The target is a winged helix-turn-helix transcriptional regulator from an unclassified Escherichia.

Target sequence: MNTELNFDDETGVLMFGKKSTRLSPKEAALFSSLMHKQQSDSILPRNELAQSVWGERWEVISNNNIQQLILQLRRKIDAVGGPVIIENIYKRGYKMTIHAQGAGNAIRRNLITRFVSLILNFI

Starting nanobody, numbered sequentially rather than by an antibody scheme: QVQLVESGGGLVQAGGSLRLSCAASGRTSSILGDGWFRQAPGKERDIVAAIVVKSGRTYYADSVKGRFTISRDNAKNTVYLQMNSLKPEDTAVYYCNALVALPEPNEYETSWGQGTQVTVSS

The predicted pose of the binder on its target:
Amino acid sequence: MNTELNFDDETGVLMFGKKSTRLSPKEAALFSSLMHKQQSDSILPRNELAQSVWGERWEVISNNNIQQLILQLRRKIDAVGGPVIIENIYKRGYKMTIHAQGAGNAIRRNLITRFVSLILNFI
Amino acid sequence: QVQLVESGGGLVQAGGSLRLSCAASGRTSSILGDGWFRQAPGKERDIVAAIVVKSGRTYYADSVKGRFTISRDNAKNTVYLQMNSLKPEDTAVYYCNALVALPEPNEYETSWGQGTQVTVSS
């Protein structure tokens, strides 16, 4: 079993095994920020999350907006069967954990993800 | 599901030409695009060319631009790779892949063919 979660940050394509989906721009920004924190096993604080996704308007973003975006991202991850859990850490923020088979916890960009991105970008 | 069958491989001398075919069967109306890939001995599989069904737009790896042409017969659900000016470095197993839309919105699946051997002798 050499199946890894794959992500292309330029197009938002997320892939696991032979299944793929395309993240919205906001979902891709959220996933990228969670992925960066995951590399150091760190929590993505609420304010940092909001800044990464909504930019300079981050201060006016409600907790409900963030919760809805997290829900949308979880659904996309589940759709490809990705071995990823996004946990709400009460009063701290969100943390992503990768439970890949064989204890790997890297998210990669591979050849098939590039092919999927090419096709989806041009339809 | 979509099944893909490659054909047209063989042995050819450098400078020669071959045309590969990839015939699709099954849920072919859900195919969004096709790609040709190749895997040389001891190397990782690599993309060669891709084509989008609706728009007809194409992509080529730099190493094959100007020599290879991807095309698609939408009525037959068959994708082709015309390979001209072949070089020994083009020796590989050639695979086709299709990106298929699933019934759920924004969900996709890829399918591989079994491959066809292309050997280019000096």
């Amino acid at each position: 079993m050499n199946t890894e979660l794959n992500f292309d940050d330029e197009t938002g394509v997320l892939m696991f095994g032979k299944k793929s989906t395309r993240l919205s721009p906001k979902e891709a920004a959220l996933f990228s920020s969670l992925m960066h924190k995951q590399q150091s096993d760190s929590i993505l604080p609420r304010n940092e999350l909001a800044q990464s996704v909504w930019g300079e308007r981050w201060e006016v973003i409600s907790n409900n907006n963030i919760q809805q975006l997290i829900l949308q991202l979880r659904r996309k991850i589940d759709a490809v069967g990705g071995p990823v859990i996004i946990e709400n850490i009460y009063k701290r923020g969100y943390k992503m954990t990768i439970h890949a088979q064989g204890a790997g916890n890297a998210i990669r960009r591979n050849l098939i993800t590039r092919f999927v991105s090419l096709i989806l970008n041009f339809i | 599901q979509v099944q893909l069958v490659e054909s047209g491989g063989g042995l050819v001398q450098a400078g020669g030409s071959l045309r590969l075919s990839c015939a699709a069967s099954g849920r072919t109306s859900s195919i969004l695009g096709d790609g040709w890939f190749r895997q040389a001995p001891g190397k990782e599989r690599d993309i060669v060319a891709a084509i989008v069904v609706k728009s007809g737009r194409t992509y080529y790896a730099d190493s094959v631009k100007g020599r290879f042409t991807i095309s698609r017969d939408n009525a037959k659900n068959t994708v082709y790779l015309q390979m001209n000016s072949l070089k020994p470095e083009d020796t590989a197993v050639y695979y086709c892949n299709a990106l298929v839309a699933l019934p759920e919105p924004n969900e996709y699946e890829t399918s591989w063919g079994q491959g066809t051997q292309v050997t280019v002798s000096s």

All structures and binding outcomes here are computational predictions, and none has been measured in the lab.

## Step 1: T110I

Problem: What happens when T110I replaces a small polar side chain in the binder's CDR3 with a hydrophobic one?

Solution: The result is a poorer predicted binder, so the starting design remains the baseline. Binder T110 makes a backbone-to-backbone hydrogen bond with target K18. Isoleucine could in principle do the same, but the edited nanobody cannot be placed reliably on the target, leaving no contacts to explain the setback.

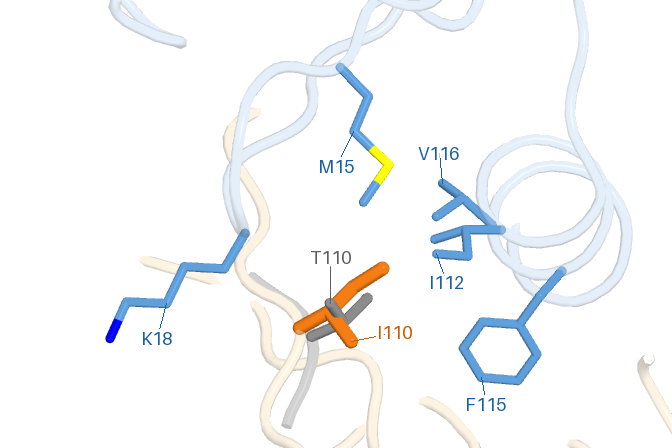
T110I near target M15, K18, I112, F115 and V116, with the old side chain in gray, the new one in orange and target residues in blue. In every panel, a dashed line is a polar contact in that particular model; the discussion ignores those that don't recur across predictions.

## Step 2: Y108H

Problem: Y108H puts a smaller ring into CDR3. How does the design respond?

Solution: It becomes a better predicted binder, and Y108H joins the baseline. Like tyrosine, histidine pairs its backbone with that of target S20, in a strand, and rests against target L120, in a helix. It gives up the contact with target T21. Elsewhere, binder T110 gains target M15 and binder L99 loses target F115. The compact ring may let the loop settle differently between strand and helix.

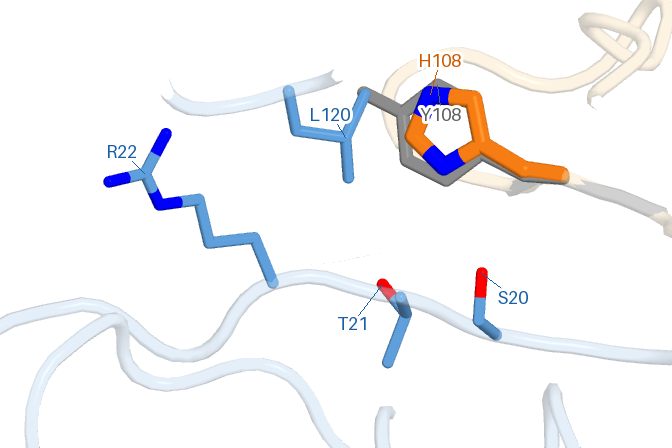
Y108H with target S20, T21, R22 and L120.

## Step 3: L99I

Problem: Does it matter if L99I moves the branch point of a CDR3 side chain without changing its size?

Solution: It does: this is a poorer predicted binder, and leucine stays. Binder L99 lies against V116, I119 and L120 on a hydrophobic target helix. Isoleucine keeps the first two but trades L120 for F115. Branching closer to the backbone probably suits this surface less well, and a new salt bridge between binder D46 and target R114 does not rescue the design.

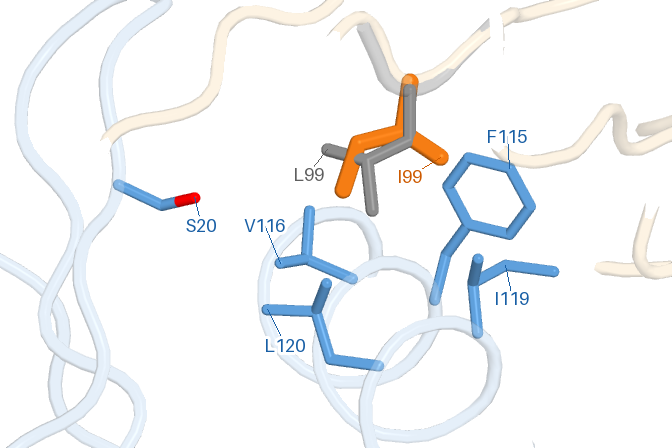
L99I with target S20, F115, V116, I119 and L120.

## Step 4: R57L and T110I

Problem: What comes of pairing two hydrophobic edits, R57L in CDR2 and T110I in CDR3?

Solution: Predicted binding is about the same, and neither edit is kept. Binder L57 contacts target F122, as arginine does. Binder I110 holds the backbone bond to target K18 while its side chain shifts from target M15 to F115 and V116. Binder F37 also loses target L111.

T110I is tolerated here, unlike in step 1. Both R57L and Y108H are now present, so the difference cannot be assigned to either.

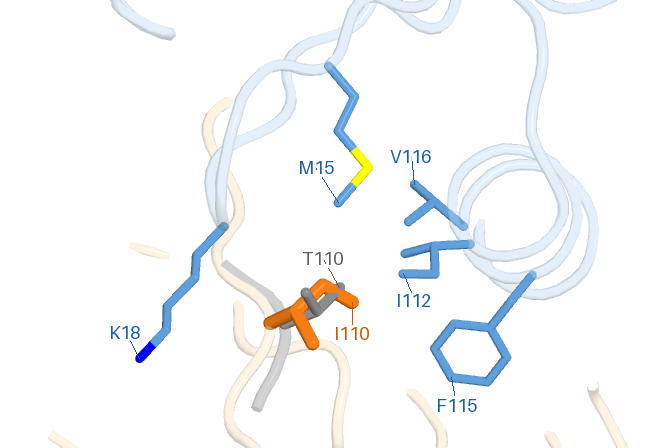
T110I with target M15, K18, I112, F115 and V116.

## Step 5: E107M

Problem: E107M exchanges a negative charge in CDR3 for a flexible, nonpolar side chain. Which does the target prefer?

Solution: Methionine gives a better predicted binder and is carried forward. Binder E107 touches target A79, whereas M107 also reaches target V80 and K19. Alanine and valine offer a carboxylate no side-chain partner, and even lysine has a long hydrocarbon stem. Methionine plausibly covers this patch without the cost of pulling a charge out of water.

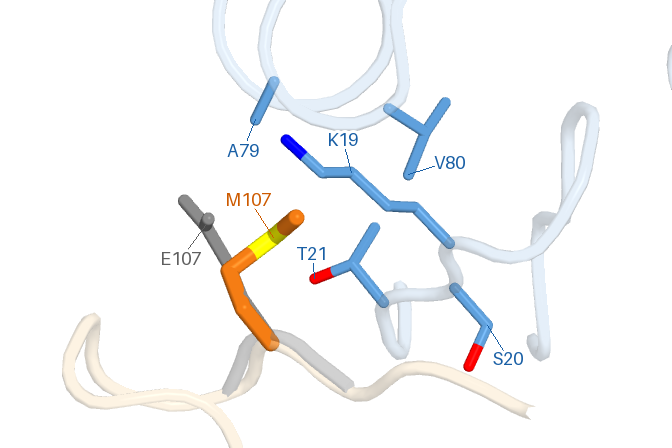
E107M with target K19, S20, T21, A79 and V80.

## Step 6: D34M and R57K

Problem: How does the nanobody fare with D34M in CDR1 and R57K in CDR2 together?

Solution: The pair makes a better predicted binder, and both edits enter the baseline. Binder residue 34 only grazes target F115 and I119, before and after, and K57 meets target F122 just as R57 does. The contacts therefore offer no clear explanation. Removing a charge beside a hydrophobic helix might help, but neither edit is tested alone, so the credit belongs to the pair.

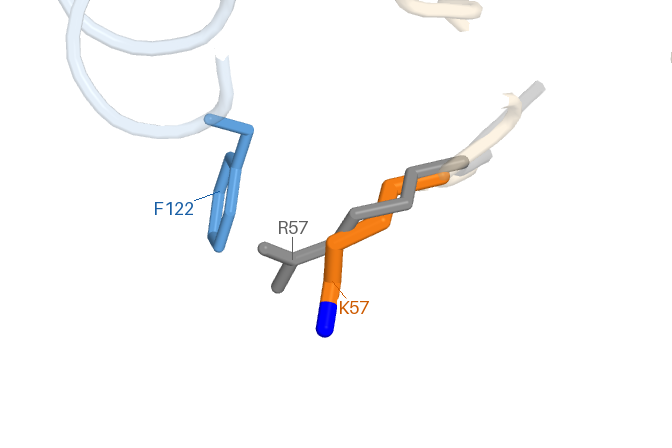
R57K beside target F122.

## Step 7: L99F

Problem: What does an aromatic ring do in CDR3 when it arrives through L99F?

Solution: It produces a much poorer predicted binder and is dropped. Phenylalanine keeps leucine's contacts with target V116, I119 and L120, and adds F115. However, binder H108 loses target L120, and binder T110 loses target I112. The bulky ring may fit only by disturbing the rest of CDR3, so an extra contact at the edited site can be misleading.

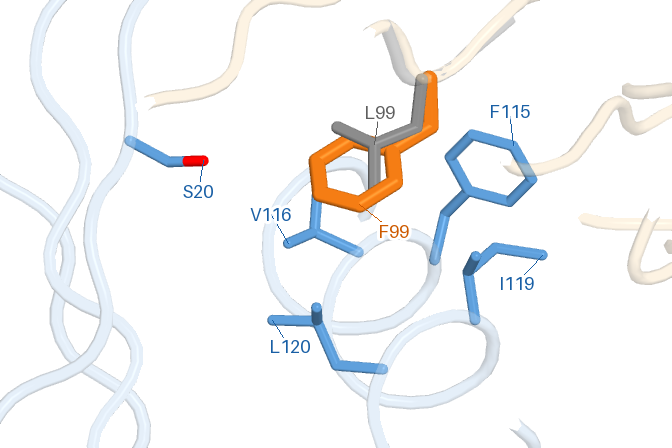
L99F with target S20, F115, V116, I119 and L120.

## Step 8: V52A

Problem: V52A trims a CDR2 side chain to a methyl group. What is the effect?

Solution: The design is a comparable predicted binder, and the baseline keeps valine. Binder V52 touches target I119 and F122, while alanine reaches only F122. Binder Y59 now also leans on target F122, which may make up for the loss.

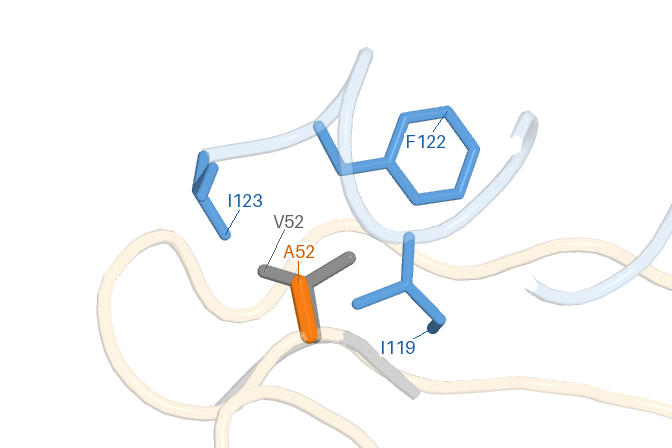
V52A with target I119, F122 and I123.

## Step 9: K54S

Problem: What if K54S makes a long, positively charged CDR2 residue short and neutral?

Solution: The nanobody becomes a poorer predicted binder, so lysine stays. Binder K54 has no consistent contact with the target. Serine just brushes target I123, which binder V52 now contacts too. These changes do not account for the result, though a longer-range effect of the charge or a change in loop shape might.

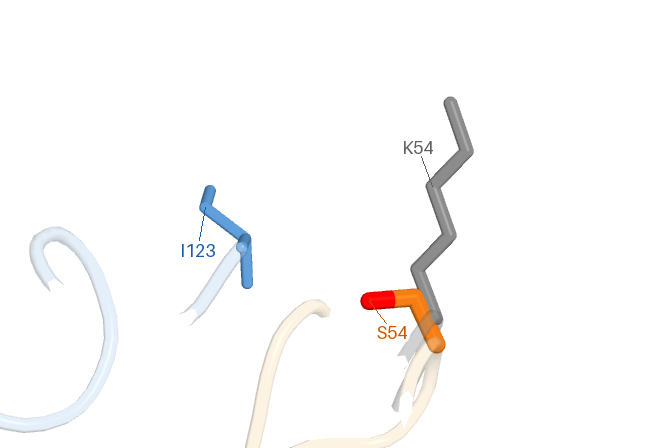
K54S near target I123.

## Step 10: T110N

Problem: T110N swaps one polar CDR3 residue for another. Are they interchangeable?

Solution: No, asparagine yields a poorer predicted binder and is set aside. The backbone bond to target K18 survives, but threonine's contacts with target M15 and I112 disappear. Binder framework residues R45 and I47 also lose target L111. Threonine's methyl-bearing branch probably suits these nonpolar neighbors better than an amide does, which fits with isoleucine being tolerated in step 4.

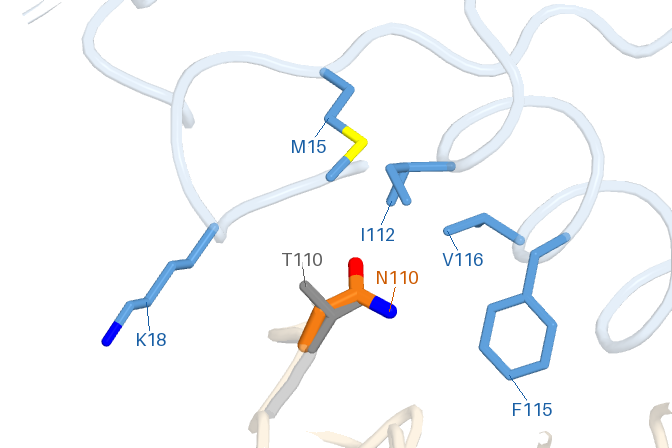
T110N with target M15, K18, I112, F115 and V116.

## Step 11: E109I

Problem: How does another CDR3 glutamate respond to a hydrophobic replacement, E109I?

Solution: This time the outcome is a poorer predicted binder, and glutamate is retained. Both side chains lie against target K18, but only glutamate complements its positive charge. The two form a salt bridge in the starting design, although not in the current baseline, so lost electrostatic attraction is a plausible but uncertain explanation.

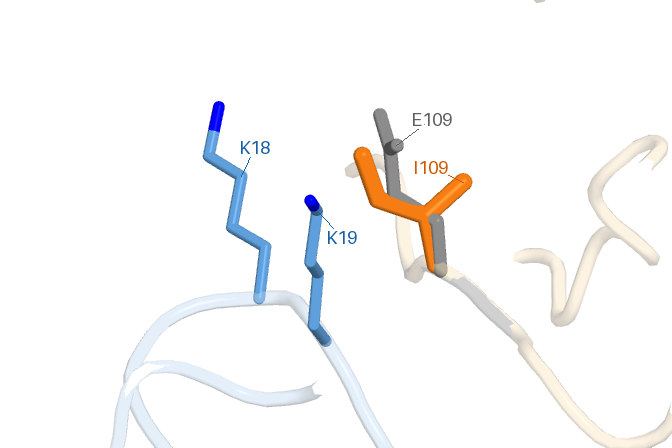
E109I with target K18 and K19.

## Step 12: L99W

Problem: L99W brings the largest aromatic side chain into CDR3. How does it compare with leucine?

Solution: Tryptophan makes a far poorer predicted binder, leaving the baseline unchanged. It touches the same target residues as leucine, V116, I119 and L120, while binder H108 loses its contact with target L120. The added bulk gains no new partner and, as with phenylalanine, seems to crowd the loop.

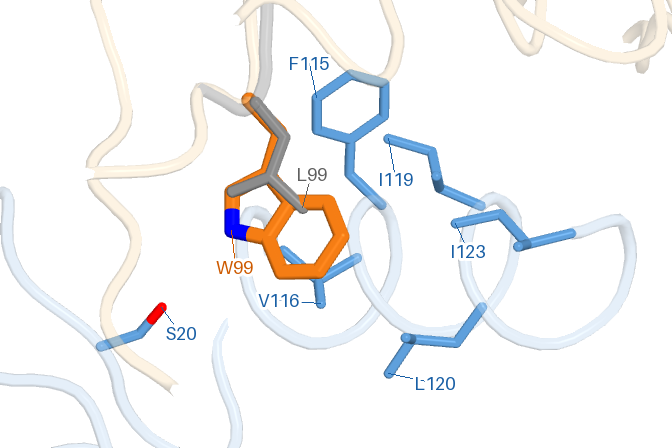
L99W with target S20, F115, V116, I119, L120 and I123.

## Step 13: L99F and H108F

Problem: What happens with two phenylalanines in CDR3, from L99F and H108F?

Solution: The combination is a poorer predicted binder than the baseline and is not kept. Binder F99 again adds target F115 to leucine's contacts. Binder F108 preserves the backbone bond to target S20 and the contact with L120, and also reaches T21. Meanwhile, binder L102 loses target K19.

The drop is smaller than with L99F alone, suggesting that H108F partly offsets it, perhaps by staying in touch with both strand and helix. How H108F would fare beside L99 is untested.

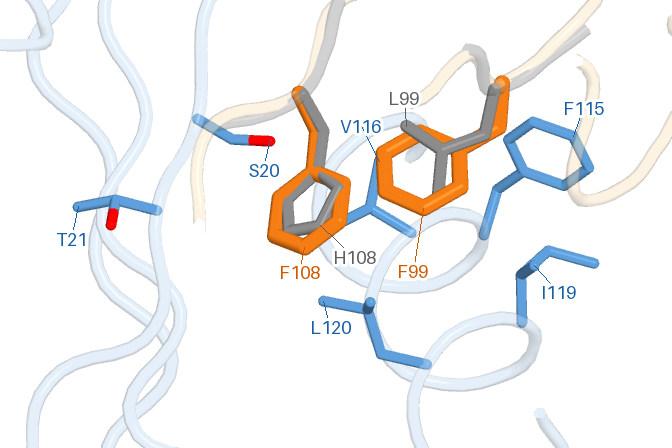
L99F and H108F with target S20, T21, F115, V116, I119 and L120.

## Step 14: I51V

Problem: Does shortening a CDR2 side chain by one carbon, with I51V, make a difference?

Solution: Predicted binding is essentially unchanged, and the baseline keeps isoleucine. Either residue makes only glancing contact with target I119, so the extra carbon appears to contribute little to the interface.

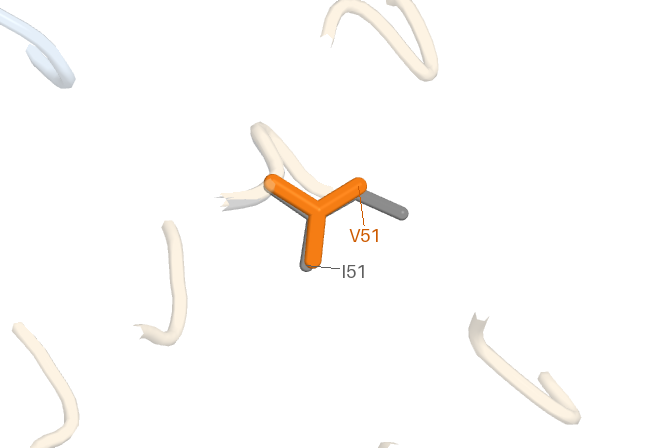
I51V, with no target residue near enough to be drawn.

## Step 15: L99F and T110N

Problem: How do the CDR3 edits L99F and T110N behave in combination?

Solution: Together they give a much poorer predicted binder, and neither is adopted. Binder F99 adds target F115, while N110 keeps the backbone bond to target K18 but loses M15 and I112. Binder R45 also parts from target L111, and binder N106 no longer nestles against target R22. Each edit is unfavorable alone, and there is no sign that one compensates for the other.

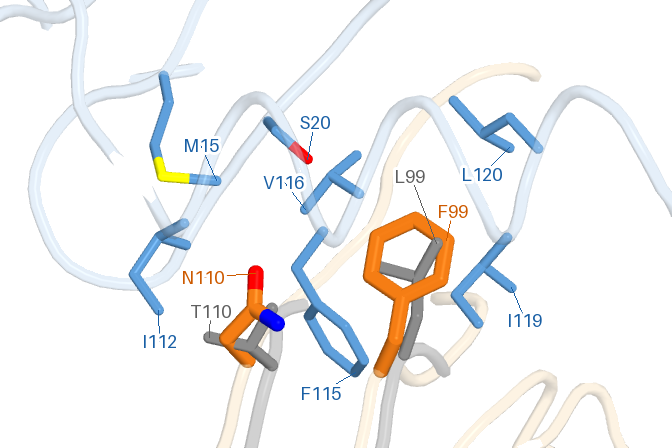
L99F and T110N with target M15, S20, I112, F115, V116, I119 and L120.

## The final design

The best design carries D34M, R57K, E107M and Y108H. It is a far better predicted binder than the starting nanobody, and its interface is modelled with confidence.

Final sequence: QVQLVESGGGLVQAGGSLRLSCAASGRTSSILGMGWFRQAPGKERDIVAAIVVKSGKTYYADSVKGRFTISRDNAKNTVYLQMNSLKPEDTAVYYCNALVALPEPNMHETSWGQGTQVTVSS

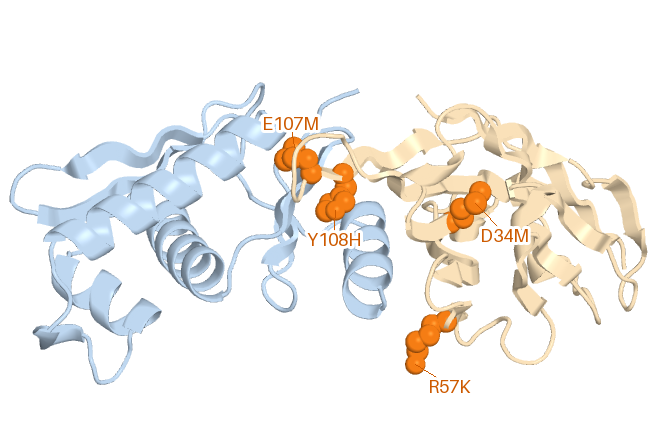
The whole final complex, with the target in pale blue, the binder in pale orange and side chains that differ from the start as orange spheres.

## What this target wants

The predictions favor a binder that covers the target's hydrophobic helix from L111 to F122 while running CDR3 along target K18 to R22. Binder framework residues F37, R45, I47 and W112 cover the L111 end of the helix. Binder A50, N97 and L99 take the middle, and V52, S55, K57 and Y59 the far end. Along the second stretch, binder H108 and T110 supply backbone hydrogen bonds, and N106 bonds to target T21 and R22.

The clearest preference is for leucine at binder position 99, where isoleucine is unfavorable and phenylalanine or tryptophan alone is much more so. Histidine is favored over tyrosine at 108. Threonine suits 110: asparagine sheds nonpolar contacts there, and isoleucine is at best tolerated alongside other edits. M34 and K57 are favored as a pair, while smaller side chains at 51 or 52 change little.

Charge has to be judged site by site. The predictions favor methionine at binder 107, facing target A79 and V80, but glutamate over isoleucine at 109, beside target K18. They also favor keeping binder K54, despite its lack of a steady partner. Above all, they argue against adding bulk at 99 for the sake of another contact with the helix.